The target is a Bacillaceae protein annotated as proteasome lid subunit RPN8/RPN11, with a Jab1/MPN metalloenzyme (JAMM) motif. Its site combines a loop rich in aromatic and charged residues with neighbouring helices and strands.

Target sequence: MDNHLKTIYLPAYIEKKMIQHTRECLPYETCGLLSGTTNHITSIWELESEIKHRYRYFVSKEKVDKTMEAVESKREQVLAIYHSHPTAQPVPSKEDILHHPEPQICMLIVSLQAEPVVWQGYTIADGQYYHRPIVIV

The binder is a 119-residue nanobody, which starts as: QVKLEESGGGLVQAGRSLRLSCAASEHISGPAVIGWFRQAPGKERESVAVIFLDDGEISYADSVKGRFTISRDNAKKTLYLQMNSLKPEDTAVYYCAAFDGGIFYDNSWGQGTQVTVSS

Predicted structure:
Amino acid sequence: MDNHLKTIYLPAYIEKKMIQHTRECLPYETCGLLSGTTNHITSIWELESEIKHRYRYFVSKEKVDKTMEAVESKREQVLAIYHSHPTAQPVPSKEDILHHPEPQICMLIVSLQAEPVVWQGYTIADGQYYHRPIVIV
Amino acid sequence: QVKLEESGGGLVQAGRSLRLSCAASEHISGPAVIGWFRQAPGKERESVAVIFLDDGEISYADSVKGRFTISRDNAKKTLYLQMNSLKPEDTAVYYCAAFDGGIFYDNSWGQGTQVTVSS
């Protein structure tokens, strides 16, 4: 079965933490990880970009590795990677698609170009993006 | 993986200049960004000046704009940071780094070179 097509369940309190994290980093892009079991998100991991830039972000391998160790110690797996677009629509750029690690991991983009904040989830496969259902629980 | 070595750090009086160099062990192909970062005692590491290799854009931290200039010499595989009008607040370990972009890609960091600015 192709898990990158399954609906992801996102708790409302985690959605709020994600949005707040992206607001706190304005006017710059930021990112983080959402982890859980199967298709249910249970944890959020805010990451800090190595640069302050309006449409680019990078996280060091050591920061990612430390976070992945913490995810594994909770017996969870990464279900989504989120990042923010401070001034753009919540649509993947070519760079977002190119650097996305695996189709199983959802790409979640939070757009802060306007209020209210909107976000979209995507499956990234074969150089293309497809909407992925995410349900708030 | 490319190795990066910084040099040129030291003790300098406020108002003076230093030039940092970062030598790469081999030709760098493919990283999305290369640049200088610094970490002052008790503070988190911050970007100072970076070059985005896809379009050549240069970005500076607000605290160094107009005083610092990043440049590189591709023939020598060397990245430079010209630091003018140094202030005590510029005291930090300065790191050269290269990133491929996003998260989940390899990056390279130098070991750092200390810059100390005395008043």

The nanobody's CDR2 and several framework residues meet the target loop running from E50 to S60, while CDR3 runs alongside it and reaches helical residues such as V64 and H99. Every structure and every change in binding here is predicted, not measured. Each mutant is built on the working design, the best so far, and compared with it.

Q: What does F104L, in CDR3, do?

A: Computed binding goes down. F104 sits against a hydrophobic patch made of target L33, V64, M68, I81 and P101. Leucine may fill that space less well, though the mutant's pose is too uncertain to tell.

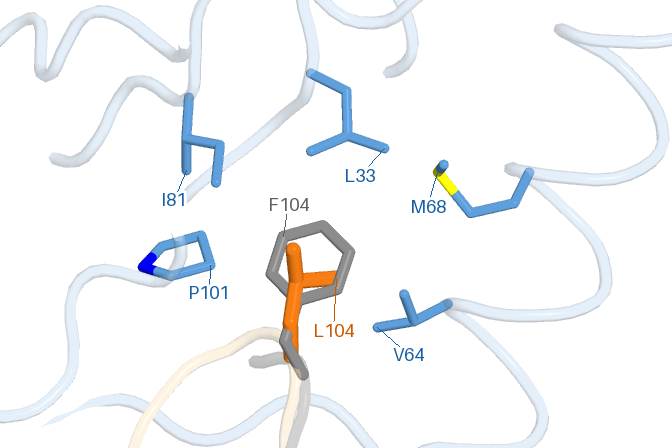
F104L near target L33, V64, M68, I81 and P101, with the old side chain gray, the new one orange and target residues blue. Only one of the repeated predictions is pictured each time, with dashes for its possible hydrogen bonds; the text follows the consensus of the predictions, so the two can differ.

Q: How about F52Y and E57T together, in CDR2?

A: The pair ranks lower. Tyrosine keeps the ring's contacts with target I51, H53 and R56 but loses F58. The short, neutral threonine gives up E57's salt bridge to target R56 and its hydrogen bonds to H53 and Y55. Either mutation could be responsible.

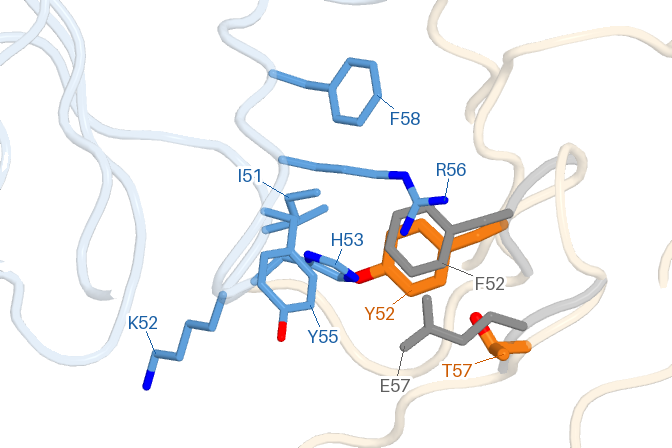
F52Y and E57T beside target I51, H53, Y55, R56 and F58.

Q: What happens with F52E in CDR2 plus D106E in CDR3?

A: Computed binding drops sharply. A charge replaces the ring lying against target I51, H53, R56 and F58, whereas D106 only grazes K61. That makes F52E the likelier cause, but the mutations are not separated and the mutant cannot be placed reliably.

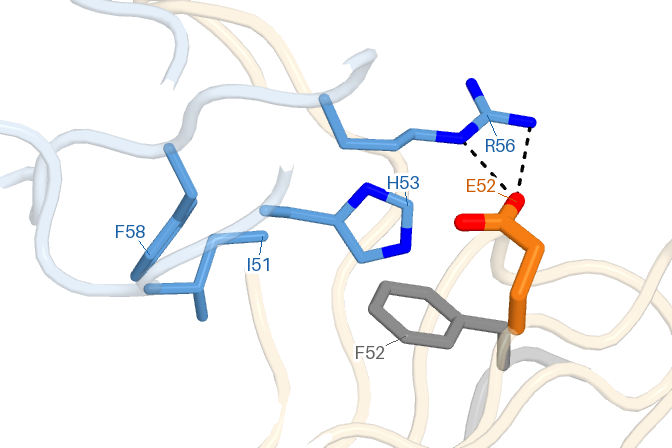
F52E with target I51, H53, R56 and F58.

Q: And F52D alone?

A: It ranks lower. Aspartate makes a hydrogen bond to target H53 and a salt bridge to R56, but leaves I51 and F58. Binder D55 also loses its own bridge to R56, so the new charge seems to displace an existing partner while sacrificing nonpolar contact.

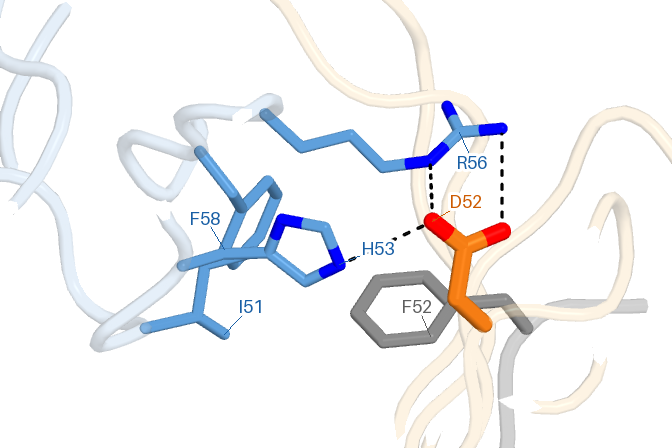
F52D among target I51, H53, R56 and F58.

Q: How does a different ring in CDR3, F104H, fare?

A: It ranks far lower. No dependable pose emerges, but a bulky polar ring is plausibly a poor match for the greasy surface around target L33, V64 and I81.

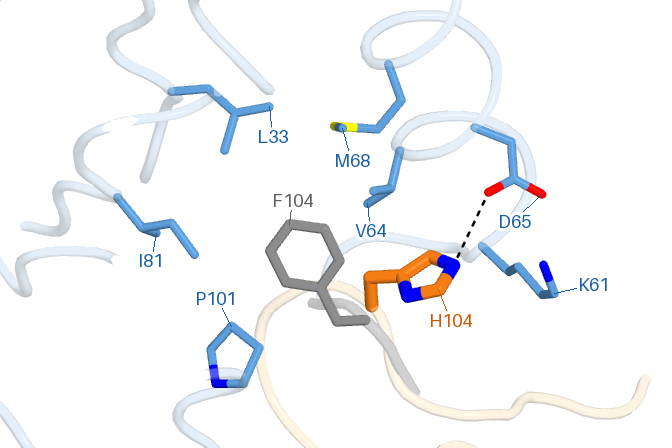
F104H near target L33, V64, M68, I81 and P101.

Q: What about N107P, toward the end of CDR3?

A: Computed binding falls steeply. N107 hydrogen-bonds to the backbone of target K61. Proline has neither a polar side chain nor a backbone NH, and it restricts the loop's shape. Any of these could matter, as the new pose is unresolved.

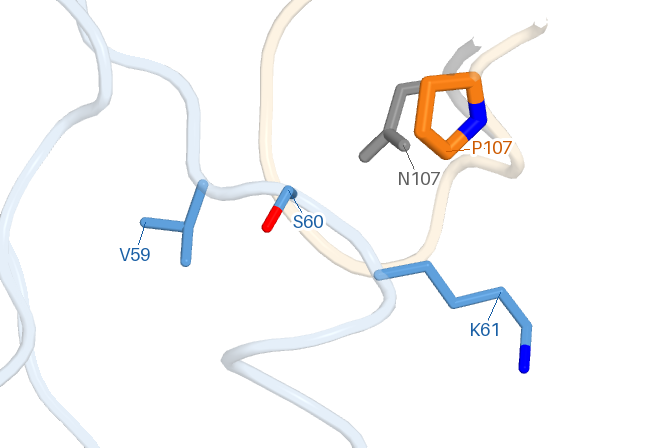
N107P beside target V59, S60 and K61.

Q: What does D106L do next door?

A: The mutant ranks lower. D106 only brushes target K61, and the leucine version has no trustworthy pose, so the contacts do not explain the result.

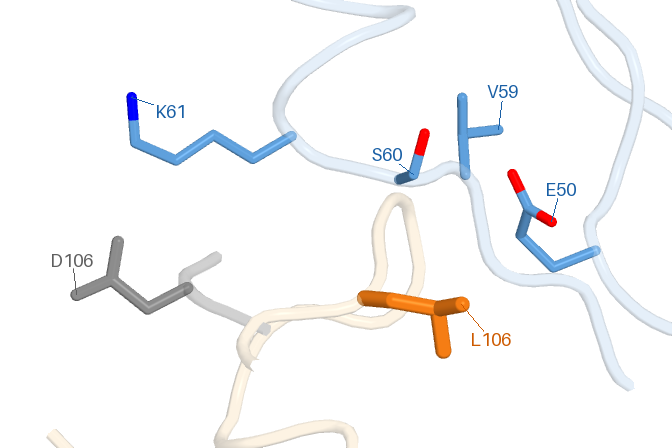
D106L laid onto the earlier design's pose, near target E50, V59, S60 and K61.

Q: What follows from removing a CDR3 hydroxyl with Y105F?

A: Computed binding is about level, and the working design stays. The ring still rests on target H99, while the hydrogen bonds to the backbone of L98 and H99 disappear. They apparently add little, perhaps because water can satisfy those groups equally well.

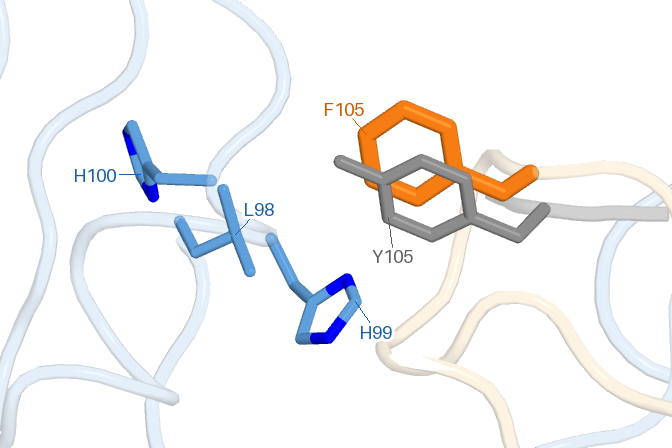
Y105F with target L98, H99 and H100.

Q: What does G101L, which adds a side chain in CDR3, do?

A: Computed binding goes up substantially, and this becomes the working design. Glycine hardly reaches target F58 and H99, whereas leucine lies against R56 and H99, probably filling empty space.

The surroundings shift too. Target F58 trades binder V33 and F52 for N107, binder D106 meets target K61, and framework E44 gains a salt bridge to target K63.

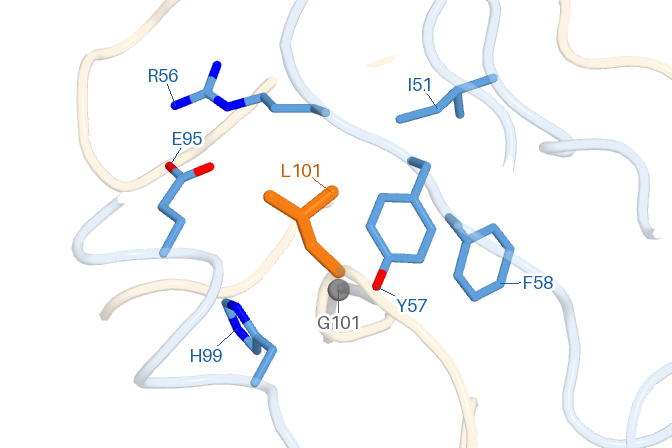
G101L among target R56, Y57, F58, E95 and H99.

Q: How do L101Q and F104M fare together?

A: They rank far lower. Glutamine still touches target R56 and H99, even adding a hydrogen bond to R56. Methionine leaves most of F104's hydrophobic patch and only skims V59 and V64, and binder E44 loses its bridge to K63. Lost packing is a plausible cause, though neither mutation is tested alone.

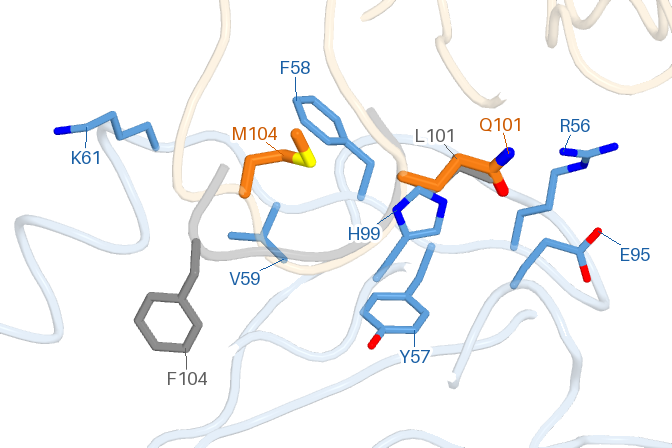
L101Q and F104M near target R56, F58, V59, K61 and H99.

Q: What about a hydrophobic swap in CDR3, N107I?

A: Computed binding goes down a long way. Isoleucine keeps contact with target F58 but loses S60 and K61, including the backbone hydrogen bond. Framework F37 and R45 also let go of target E50. Together with the proline result, this suggests that position 107 needs a polar group.

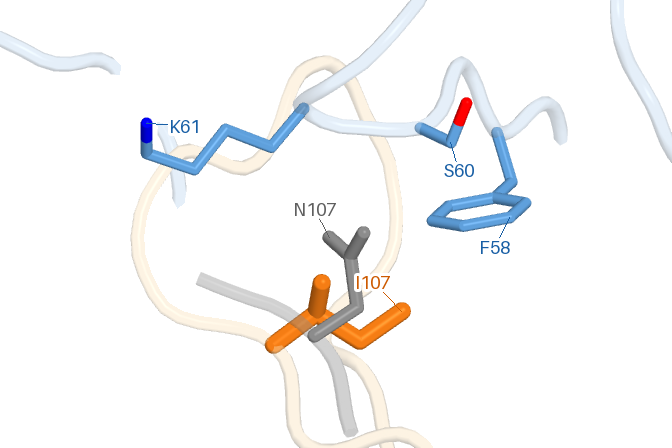
N107I beside target F58, S60 and K61.

Q: How does L101F compare?

A: It ranks far below the working design. The ring touches target H99 but no longer R56, while binder N107 and W109 lose target F58 and E44 loses K63. Both side chains are hydrophobic, so leucine's smaller, branched shape seems to matter.

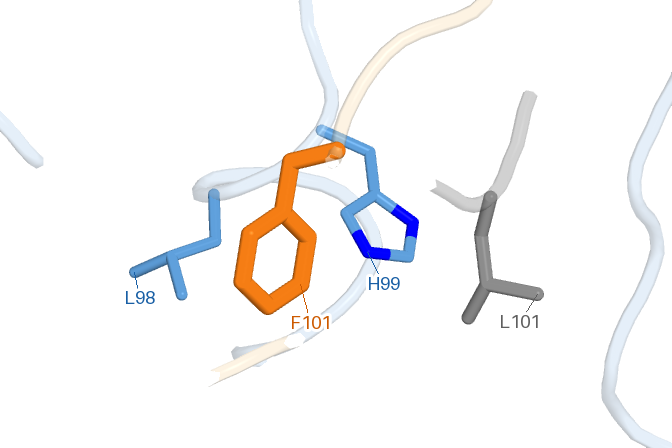
L101F near target L98 and H99, with the old binder laid onto the new pose.

Q: What does N107D do?

A: Computed binding goes up, and N107D joins G101L in the working design. Aspartate, much the same size as asparagine, keeps the hydrogen bond to the backbone of target K61 and the contact with F58. Binder F99 also picks up target I51. A negative charge may suit the neighbourhood of K61, although no salt bridge appears.

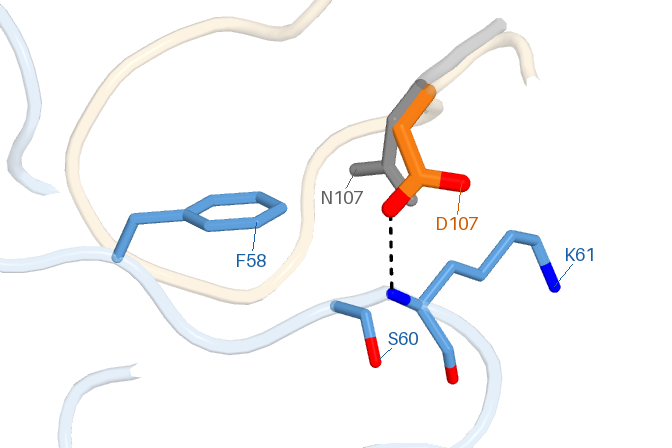
N107D with target F58, S60 and K61.

Q: Back in CDR2, what about F52V?

A: This mutant ranks lower. Valine reaches target R56 but not I51 or H53, and binder D54 loses a salt bridge to R56. Being nonpolar is apparently not enough without the ring's reach.

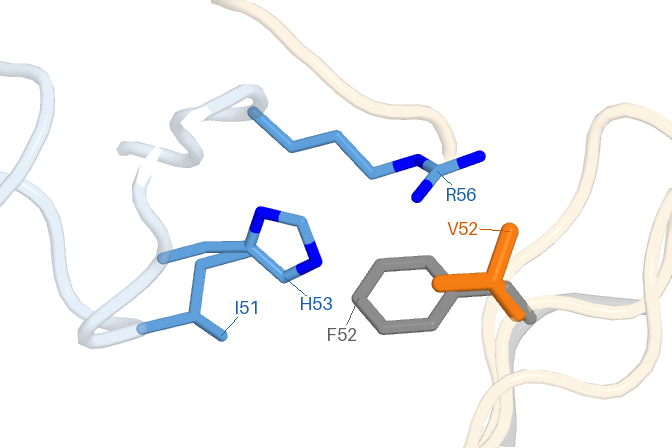
F52V beside target I51, H53 and R56.

Q: What if F99E, in CDR3, comes with the reversion D107N?

A: Computed binding falls heavily, and the pose becomes uncertain. F99E puts a charge where a ring lay against target I51 and F58, while D107N undoes an earlier gain. Both probably contribute.

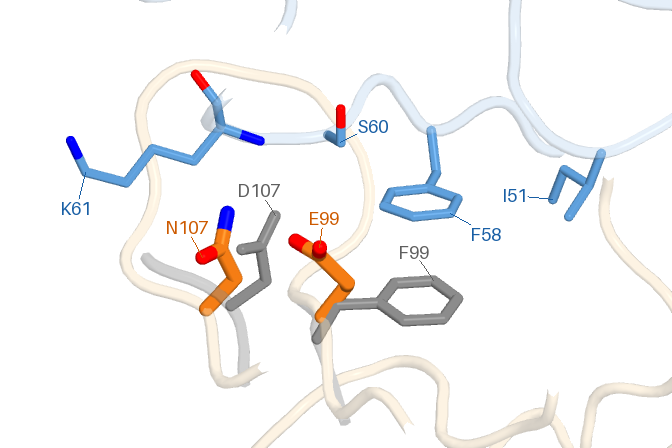
F99E and D107N near target I51, F58, S60 and K61.

Q: What happens when adjacent CDR3 rings are replaced, with F104S and Y105L?

A: The mutant ranks higher, and both mutations enter the working design. Serine gives up the hydrophobic patch, settles against target F58 and S60, and makes a backbone-to-backbone hydrogen bond with V59. L105 loses tyrosine's hold on target H99 and only grazes K61 and P101, while binder D100 now meets H99.

The loop seems to exchange side-chain burial for backbone pairing. A small residue may allow this where leucine, histidine and methionine do not, but those mutants all keep Y105, so the credit belongs to the pair.

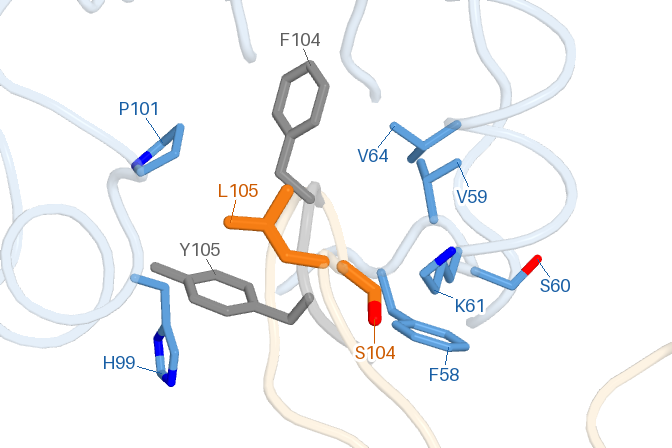
F104S and Y105L among target F58, V59, S60, K61, H99 and P101.

Q: How about P31D in CDR1 with D100H in CDR3?

A: The ranking is essentially unchanged, and neither is kept. Position 31 still touches target L98 and position 100 still touches H99, suggesting that these contacts tolerate varied chemistry.

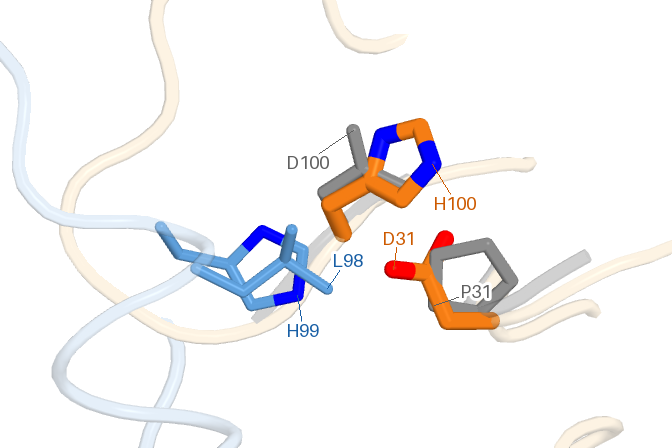
P31D and D100H beside target L98 and H99.

Q: What does F52D do when paired with I103F in CDR3?

A: Computed binding goes down. F103 keeps isoleucine's contacts with target Y57, V59, V64 and I81 and extends to C31, G32 and L33, as well as L47. D52 forms a salt bridge with target R56 but loses I51 and H53. Since F52D alone ranks lower in an earlier background, it may account for the decline, leaving the effect of I103F unknown.

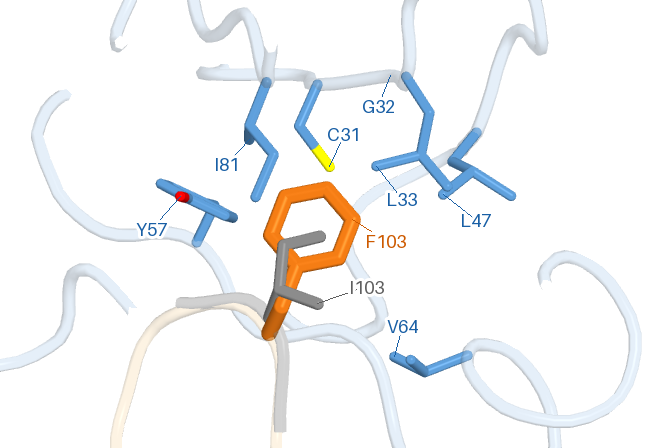
I103F among target C31, G32, L33, L47, Y57, V64 and I81.

The best design overall carries G101L, F104S, Y105L and N107D. It ranks far higher than the start, and its interface is predicted with confidence.

Final sequence: QVKLEESGGGLVQAGRSLRLSCAASEHISGPAVIGWFRQAPGKERESVAVIFLDDGEISYADSVKGRFTISRDNAKKTLYLQMNSLKPEDTAVYYCAAFDLGISLDDSWGQGTQVTVSS

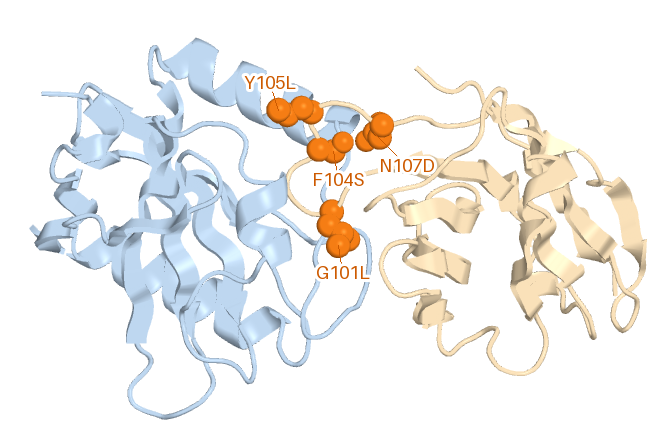
The whole final complex, with the target pale blue, the binder pale orange and the side chains that differ from the start as orange spheres.

The predictions favor a CDR3 that pairs its backbone with the target loop, through G102 to target Y57 and V59 and through S104 to V59, with I103 tucked against target Y57, V59, V64 and I81. They prefer leucine at binder position 101 against target R56, serine at 104 together with leucine at 105, and a small hydrogen-bonding residue at 107, with aspartate the best tried, facing the backbone of target K61.

Around that core, the favored design keeps the ring of F52 across target I51, H53 and R56, and the acidic D55 and E57 bridged to R56. Its aromatic F37, F99 and W109 gather at target F58, while framework E44 pairs with target K63 and R45 with E50 and E62.

The changes to avoid, on these predictions, are a small or acidic residue at binder position 52, glycine or phenylalanine at 101, leucine at 106, and proline or isoleucine at 107. Leucine and histidine at 104 are also disfavored, at least beside Y105.